A tyrosine stands at one end of a helical patch rich in leucine and methionine, on an ImmA/IrrE family metallo-endopeptidase from Leuconostoc. That protein is our target, and the design facing it is an 82-residue helical minibinder.

Target sequence: MKKIKVGGIDYELIAKENLEDKNESVWGFVEYESSKIYVRSNISRQKKLQTVIHESLHAMLHESGLDNYANDEKIVTPLSNMLHQFLKDNPSLLNELKQ

Starting binder: SEEEFRRRIREIAARLGPESRDQAEALADYLEGYGPEAKSALIEMFEVQLELKERGASDPAERRRLFRRFDRALERLIRALQ

The predicted pose of the binder on its target:
Amino acid sequence: MKKIKVGGIDYELIAKENLEDKNESVWGFVEYESSKIYVRSNISRQKKLQTVIHESLHAMLHESGLDNYANDEKIVTPLSNMLHQFLKDNPSLLNELKQ
Amino acid sequence: SEEEFRRRIREIAARLGPESRDQAEALADYLEGYGPEAKSALIEMFEVQLELKERGASDPAERRRLFRRFDRALERLIRALQ
């Protein structure tokens, strides 16, 4: 029962084996209407973190009313990769946020 | 200005390394023509990342301060896109 708050909305984080979108194996996706973020369960912790950050950014832009940016991988991909690098390079920061 | 923005982003990216350079160029390209609020927010996000990389942040209070700076800059960027 993990949740991530995005734009004042609690998104449910769902780990799922054999995750697919349109008959293709995917690492994750987001459902805006149901406020759910899906992540493939059988991937590394680092890849799970990267995926959650990526899908959360889609959700963040959507909840801010910016669907033209939320659905544009030209900004979502590099921005989410920058965010992932920030957290990966500072693992102690994640431990402090648990407190 | 666009010229100052690109110069600063490239400077920071060069010190962060090749993966960050790719992200910086992609984001700089995307924000071309956007106003100074969006550009300054992006620069601040990269500046925090650089400060953490080069100086470290062994002090927990300093780490929290830098995280808050990064988070506030991200909020500014998103607001500037509206």

All structures and binding effects here are model predictions, so experiments could tell a different story.

At the start, binder helix 2 lies along the target between Tyr69 and Asn81, helix 3 meets target Met82 and Phe86, and helix 4 spans the site from target Met60 to Leu97. Each step changes the parent sequence, meaning the best binder so far.

If the parent sequence takes on glutamine 23 to asparagine, which way does binding move?

Prediction: Probably nowhere. The shorter amide on helix 2 still rests against target Asn81 and adds a hydrogen bond to it. Some packing disappears elsewhere, including that of binder Leu77 on target Leu79, which may offset the new bond. Gln23 stays.

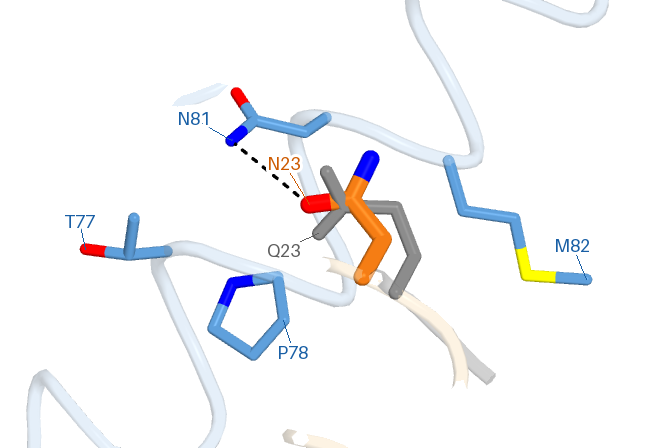
Glutamine 23 to asparagine, with the old side chain in gray, the new one in orange, and target Thr77, Pro78, Asn81 and Met82 in blue. Each close-up shows one of several predicted models, with close polar atoms joined by dashes; the description keeps to bonds found in a majority of the models.

Would leucine 27 to asparagine make the binder hold the target any differently?

Prediction: Yes, far more weakly. Leu27, on helix 2, lies against target Pro78 and Leu79, and the variant cannot be placed reliably on the target. An amide probably pays to shed its water here and finds no hydrogen-bond partner among those nonpolar side chains. The leucine is kept.

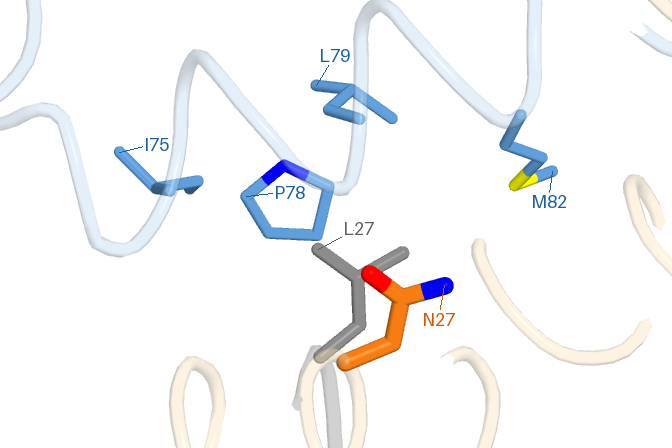
Leucine 27 to asparagine, overlaid on the parent's pose beside target Ile75, Pro78, Leu79 and Met82.

Does serine 20 to alanine strengthen or weaken the complex?

Prediction: It does neither. Both side chains only graze target Gln85 from helix 2, so the serine hydroxyl seems to contribute little in this setting. The parent sequence stands.

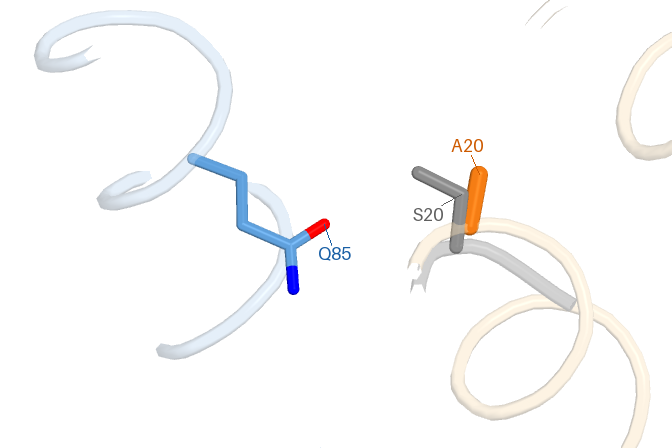
Serine 20 to alanine, near target Gln85.

If the alanine 26 to leucine variant were built, would it outbind the parent sequence?

Prediction: Probably not; they would be about even. The larger helix 2 side chain touches target Pro78, as alanine does, and finds no new partner. A few contacts lapse elsewhere, including the salt bridge from binder Arg63 to target Glu96. The change is dropped.

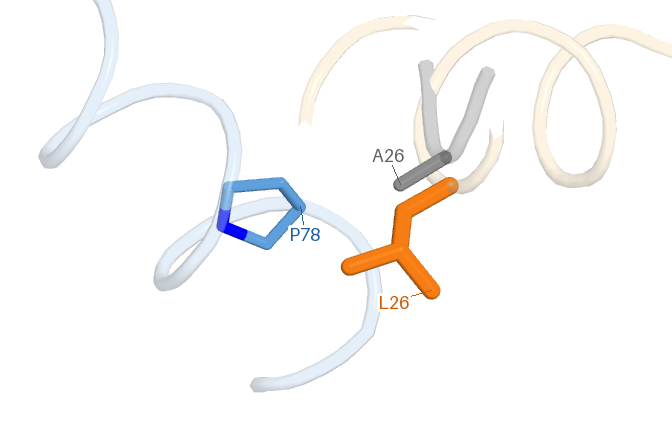
Alanine 26 to leucine, beside target Pro78.

Suppose the parent sequence acquires leucine 74 to phenylalanine. Where does binding go?

Prediction: Most likely upward, by a large margin. Leu74, on helix 4, hardly reaches target Leu79 and Leu83. Phenylalanine settles against both and extends to target Met60, suggesting that its ring fills a hydrophobic hollow that leucine leaves partly empty. Phe74 joins the parent sequence.

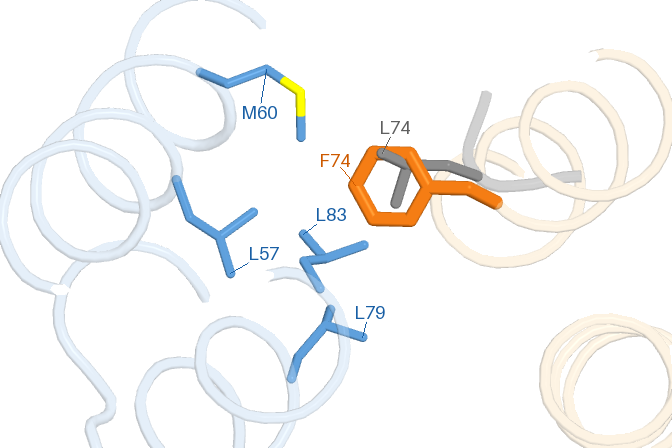
Leucine 74 to phenylalanine, among target Leu57, Met60, Leu79 and Leu83.

Would binding differ with tyrosine 30 to isoleucine, tyrosine 34 to isoleucine, phenylalanine 74 to valine and leucine 81 to glutamine together?

Prediction: Yes, it would be far weaker, with no dependable bound structure. In the parent, binder Tyr30, Tyr34 and Leu81 gather around target Tyr69, while Phe74 occupies its hollow. Removing the aromatic rings and making Leu81 polar plausibly undermines both areas, though no single change can be blamed. None is kept.

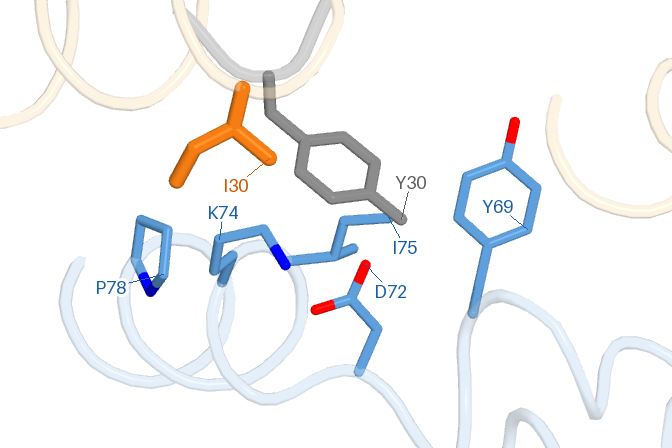
Tyrosine 30 to isoleucine, with target Tyr69, Asp72, Lys74, Ile75 and Pro78.

With Phe74 in the binder, does serine 20 to alanine tighten or loosen the complex?

Prediction: Neither. The faint touch on target Gln85 fades, as does a hydrogen bond from binder Arg63 to target Ser92, without apparent cost. Ser20 remains.

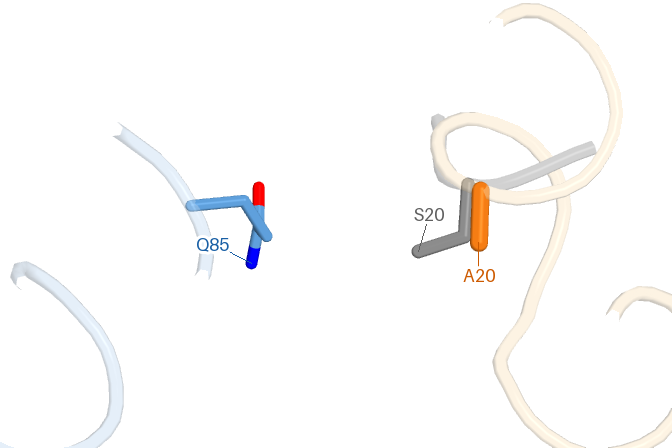
Serine 20 to alanine, shown with target Gln85.

Would a variant with tyrosine 30 to glutamine, glutamine 49 to asparagine, leucine 52 to methionine and phenylalanine 74 to tyrosine beat the parent sequence?

Prediction: Probably not; it would fall far short. No trustworthy complex emerges, so the parent's contacts are our only guide. Binder Tyr30 spreads over target Tyr69, Lys74 and Ile75 and hydrogen-bonds to Asp72, while binder Gln49 and Leu52 meet target Phe86. Losing the ring at 30 could hurt, as could burying a hydroxyl at 74. The set is discarded.

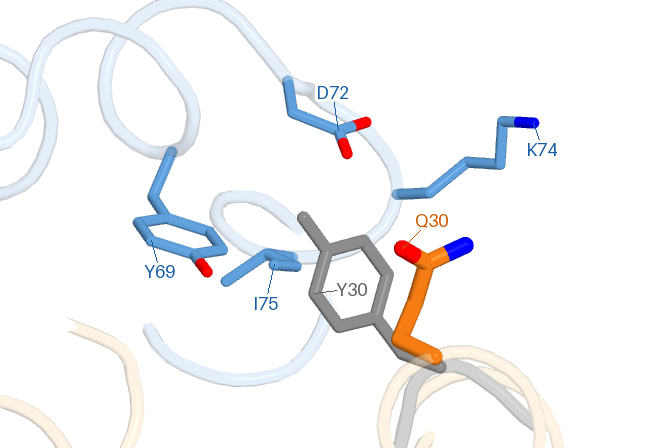
Tyrosine 30 to glutamine, with target Tyr69, Asp72, Lys74 and Ile75.

Give the parent sequence tyrosine 34 to histidine, and which way does binding shift?

Prediction: It probably stays flat. This binder loop residue hydrogen-bonds to target Tyr69 in either form, so a ring nitrogen appears able to stand in for the hydroxyl. Binder Phe67 also picks up target Leu97, but the parent sequence is unchanged.

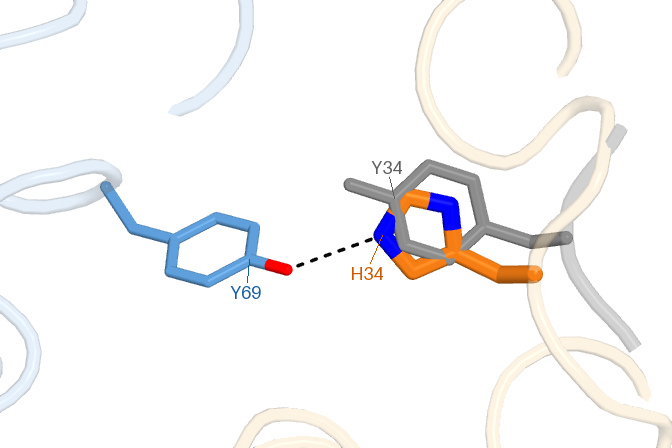
Tyrosine 34 to histidine, beside target Tyr69.

Would glutamine 23 to alanine plus tyrosine 30 to threonine alter the binder's grip?

Prediction: Yes, it would be much weaker, and the binder's placement becomes uncertain. Gln23 had been touching target Asn81, and Tyr30 covering the stretch from target Tyr69 to Ile75. Threonine has a hydroxyl but lacks tyrosine's reach and flat face. That is a likely cause, although this step does not separate the changes. Both are set aside.

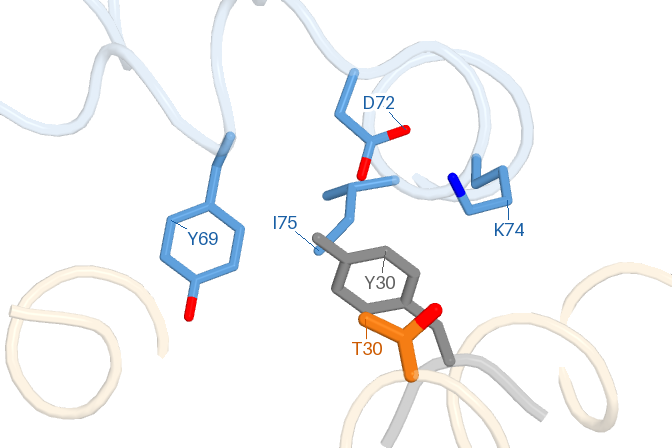
Tyrosine 30 to threonine, with target Tyr69, Asp72, Lys74 and Ile75.

Do glutamine 23 to phenylalanine, tyrosine 30 to alanine, glutamine 49 to lysine and leucine 52 to phenylalanine strengthen or weaken the complex?

Prediction: They weaken it greatly, leaving no credible docked arrangement. Alanine strips away the Tyr30 ring, lysine brings a charge near target Phe86, and the new phenylalanines may crowd target Asn81 and Phe86. Every variant so far without binder Tyr30 fares badly, but always alongside other changes. The parent sequence stays.

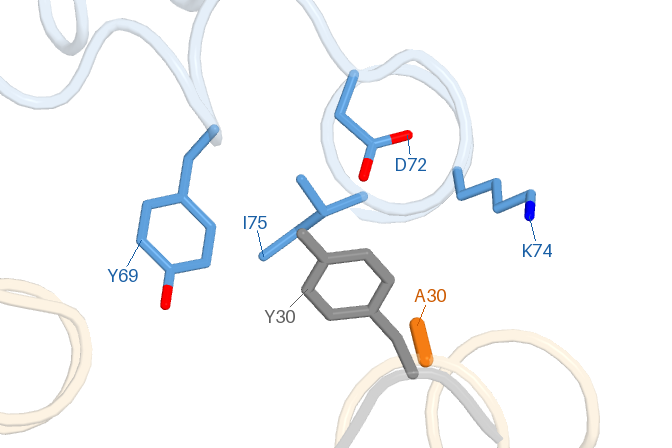
Tyrosine 30 to alanine, overlaid on the parent's pose with target Tyr69, Asp72, Lys74 and Ile75.

Built with glutamine 49 to alanine, leucine 52 to glutamine, isoleucine 78 to alanine and leucine 81 to alanine, would the binder outdo its parent?

Prediction: Probably not; it would trail far behind. On helix 4, Ile78 had covered target Met60 and Leu61, and Leu81 target Tyr69, while the helix 3 pair met target Phe86. With smaller or more polar replacements, no clear binding mode appears, probably because too much nonpolar contact goes at once. Nothing carries forward.

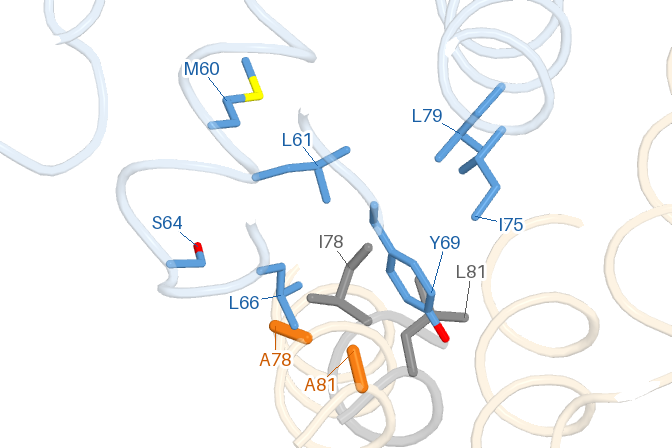
Leucine 81 to alanine and isoleucine 78 to alanine, near target Met60, Leu61, Leu66 and Tyr69.

If the parent sequence gains phenylalanine 46 to tyrosine, glutamine 49 to methionine, alanine 57 to proline and isoleucine 78 to phenylalanine, where does binding head?

Prediction: Upward, most likely. Binder Met49 keeps glutamine's contact with target Phe86 and adds Met82 and Gln85. Binder Phe78 keeps target Met60 and Leu61 and reaches Leu57. The binder's Tyr46 rests on target Met82 as before, and loop position 57 stays clear of the target. Helix 2 gains contacts too, including a hydrogen bond from Gln23 to the backbone of target Met82.

Fuller hydrophobic packing at 49 and 78 is a reasonable explanation, but neither change is tested alone. All four enter the parent sequence.

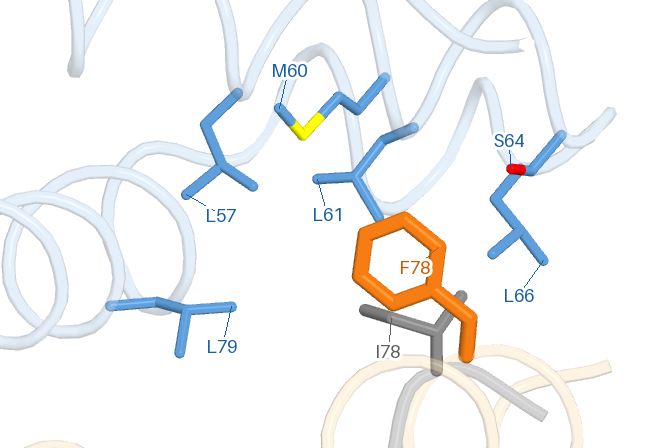
Isoleucine 78 to phenylalanine, among target Leu57, Met60, Leu61, Ser64, Leu66 and Leu79.

Would alanine 26 to arginine with methionine 49 to isoleucine make any difference to binding?

Prediction: Yes, it would be far weaker. Binder Arg26 still touches target Pro78 but finds no partner for its charge. Binder Ile49 holds target Met82 and Phe86 yet loses Gln85. The salt bridge from binder Glu19 to target Lys88 also goes, along with Gln23's bond to the target backbone. Either the bulky arginine or the branched isoleucine could be disturbing the fit, and neither is kept.

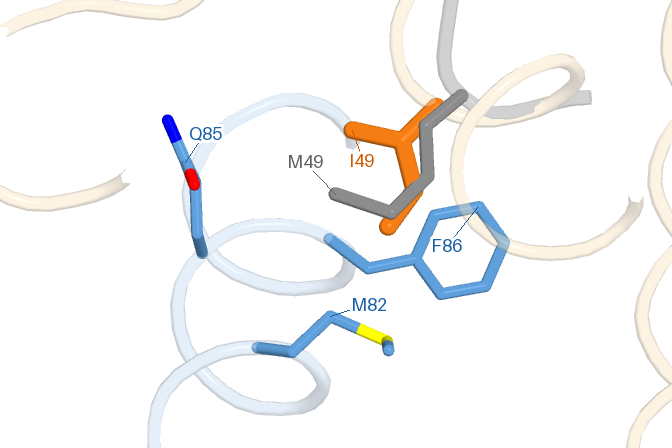
Methionine 49 to isoleucine, with target Met82, Gln85 and Phe86.

Do glutamate 32 to alanine and tyrosine 34 to histidine make the complex stronger or weaker?

Prediction: Stronger. The contacts do not explain why. Position 32, on helix 2, has no lasting contact with the target in either form, and binder His34 touches and hydrogen-bonds to target Tyr69 just as tyrosine does. Alanine may help by favoring the helix, since histidine alone was neutral, but that comparison used an earlier parent. Both changes carry forward.

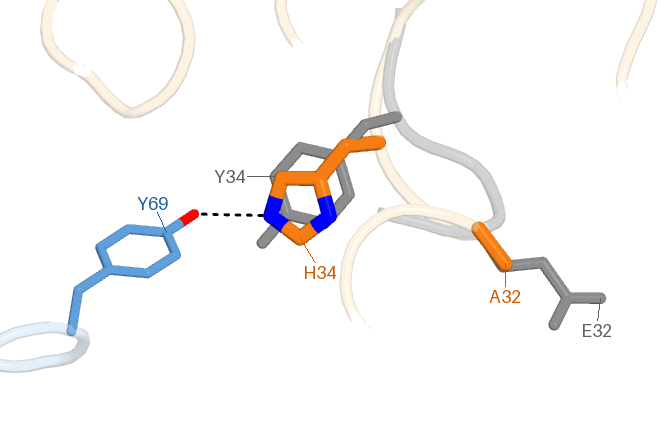
Tyrosine 34 to histidine and glutamate 32 to alanine, with target Tyr69.

Would a binder carrying glutamine 23 to phenylalanine, arginine 64 to glutamate, phenylalanine 67 to isoleucine and phenylalanine 78 to methionine surpass the parent sequence?

Prediction: Probably not; it would lose by a wide margin. Binder Phe23 cannot make glutamine's hydrogen bonds to target Met82 and Gln85. Binder Glu64 loses touch with target Glu96, whose charge it now shares. Along helix 4, Ile67 retains target Leu93 and Leu97 but gives up Phe86, Asn90 and Glu96, while binder Met78 keeps only target Leu61. Any of these losses could matter, and the set is dropped.

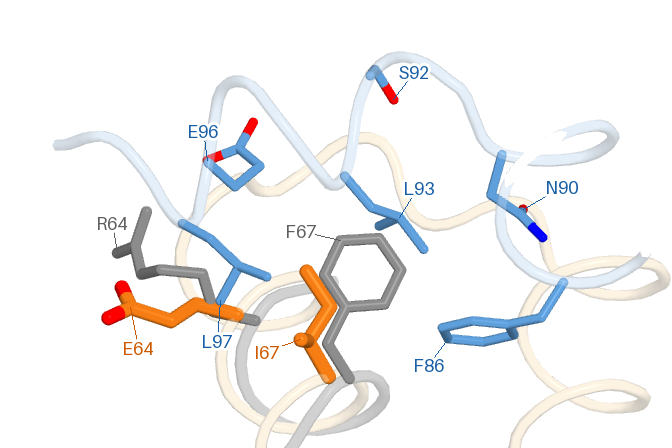
Phenylalanine 67 to isoleucine and arginine 64 to glutamate, near target Phe86, Asn90, Leu93, Glu96 and Leu97.

If the parent sequence takes leucine 81 to tyrosine, in which direction does binding move?

Prediction: Downward, most likely. Leu81, near the end of helix 4, touches target Leu66 and Tyr69. Tyrosine stays on Tyr69 and makes a backbone hydrogen bond to it, but loses Leu66. Binder His34's hydrogen bond to target Tyr69 also disappears, as does binder Tyr30's packing on target Asp72. The larger ring may crowd a corner that is already full, so Leu81 stays.

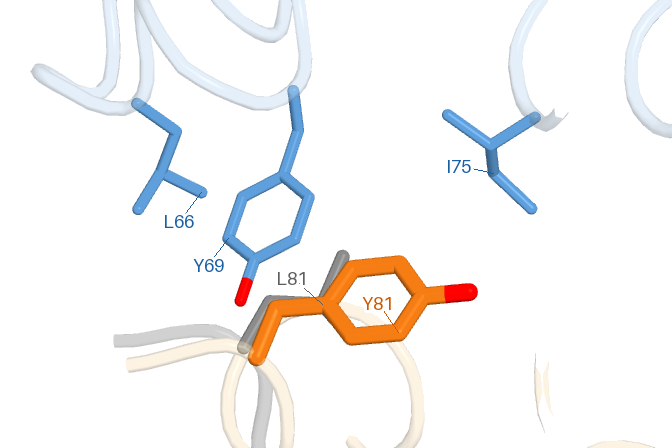
Leucine 81 to tyrosine, with target Leu66, Tyr69 and Ile75.

The best design overall therefore differs from the start by Ala32, His34, Tyr46, Met49, Pro57, Phe74 and Phe78. It is predicted to bind far better than the starting binder, with a confidently modelled interface.

Final binder: SEEEFRRRIREIAARLGPESRDQAEALADYLAGHGPEAKSALIEMYEVMLELKERGPSDPAERRRLFRRFDRAFERLFRALQ

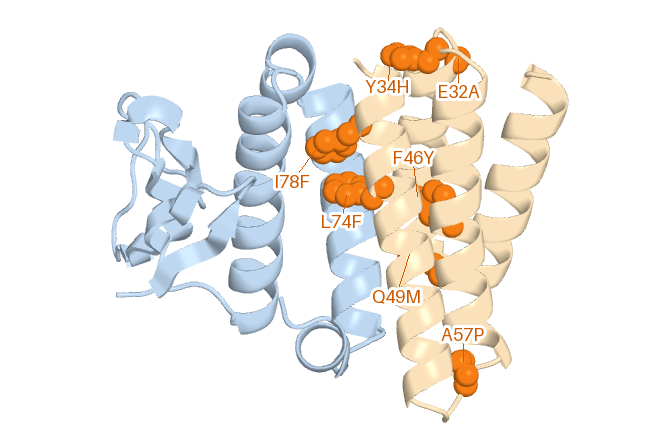
The final complex, with the target in pale blue, the binder in pale orange, and the side chains that differ from the start as orange spheres.

For this target, the predictions favor large hydrophobic side chains along binder helix 4. The clearest case is Phe74, which ends up against target Leu57, Met60, Leu79 and Leu83. Binder Phe78 beside it, Phe67 toward the other end, and a flexible Met49 on helix 3 fit the same picture, though their evidence comes from grouped changes. Binder Phe70, never varied, covers target Leu83 and Phe86.

On helix 2, they favor nonpolar Leu27 against target Pro78 and Leu79 and, less directly, Tyr30 with its broad ring and hydrogen bond to target Asp72. Polar residues line the rim: binder Gln23 hydrogen-bonds to the target, Glu19 and Arg63 pair with target Lys88 and Glu96, and either histidine or tyrosine at 34 suits target Tyr69.

The predictions argue against a polar amide at binder position 27, against tyrosine in place of leucine at 81, and against trimming several packing residues at once. Extra bulk appears to pay where the target leaves hydrophobic space to fill, as at binder position 74, and brings no computed gain where it finds no new partner, as with leucine at 26.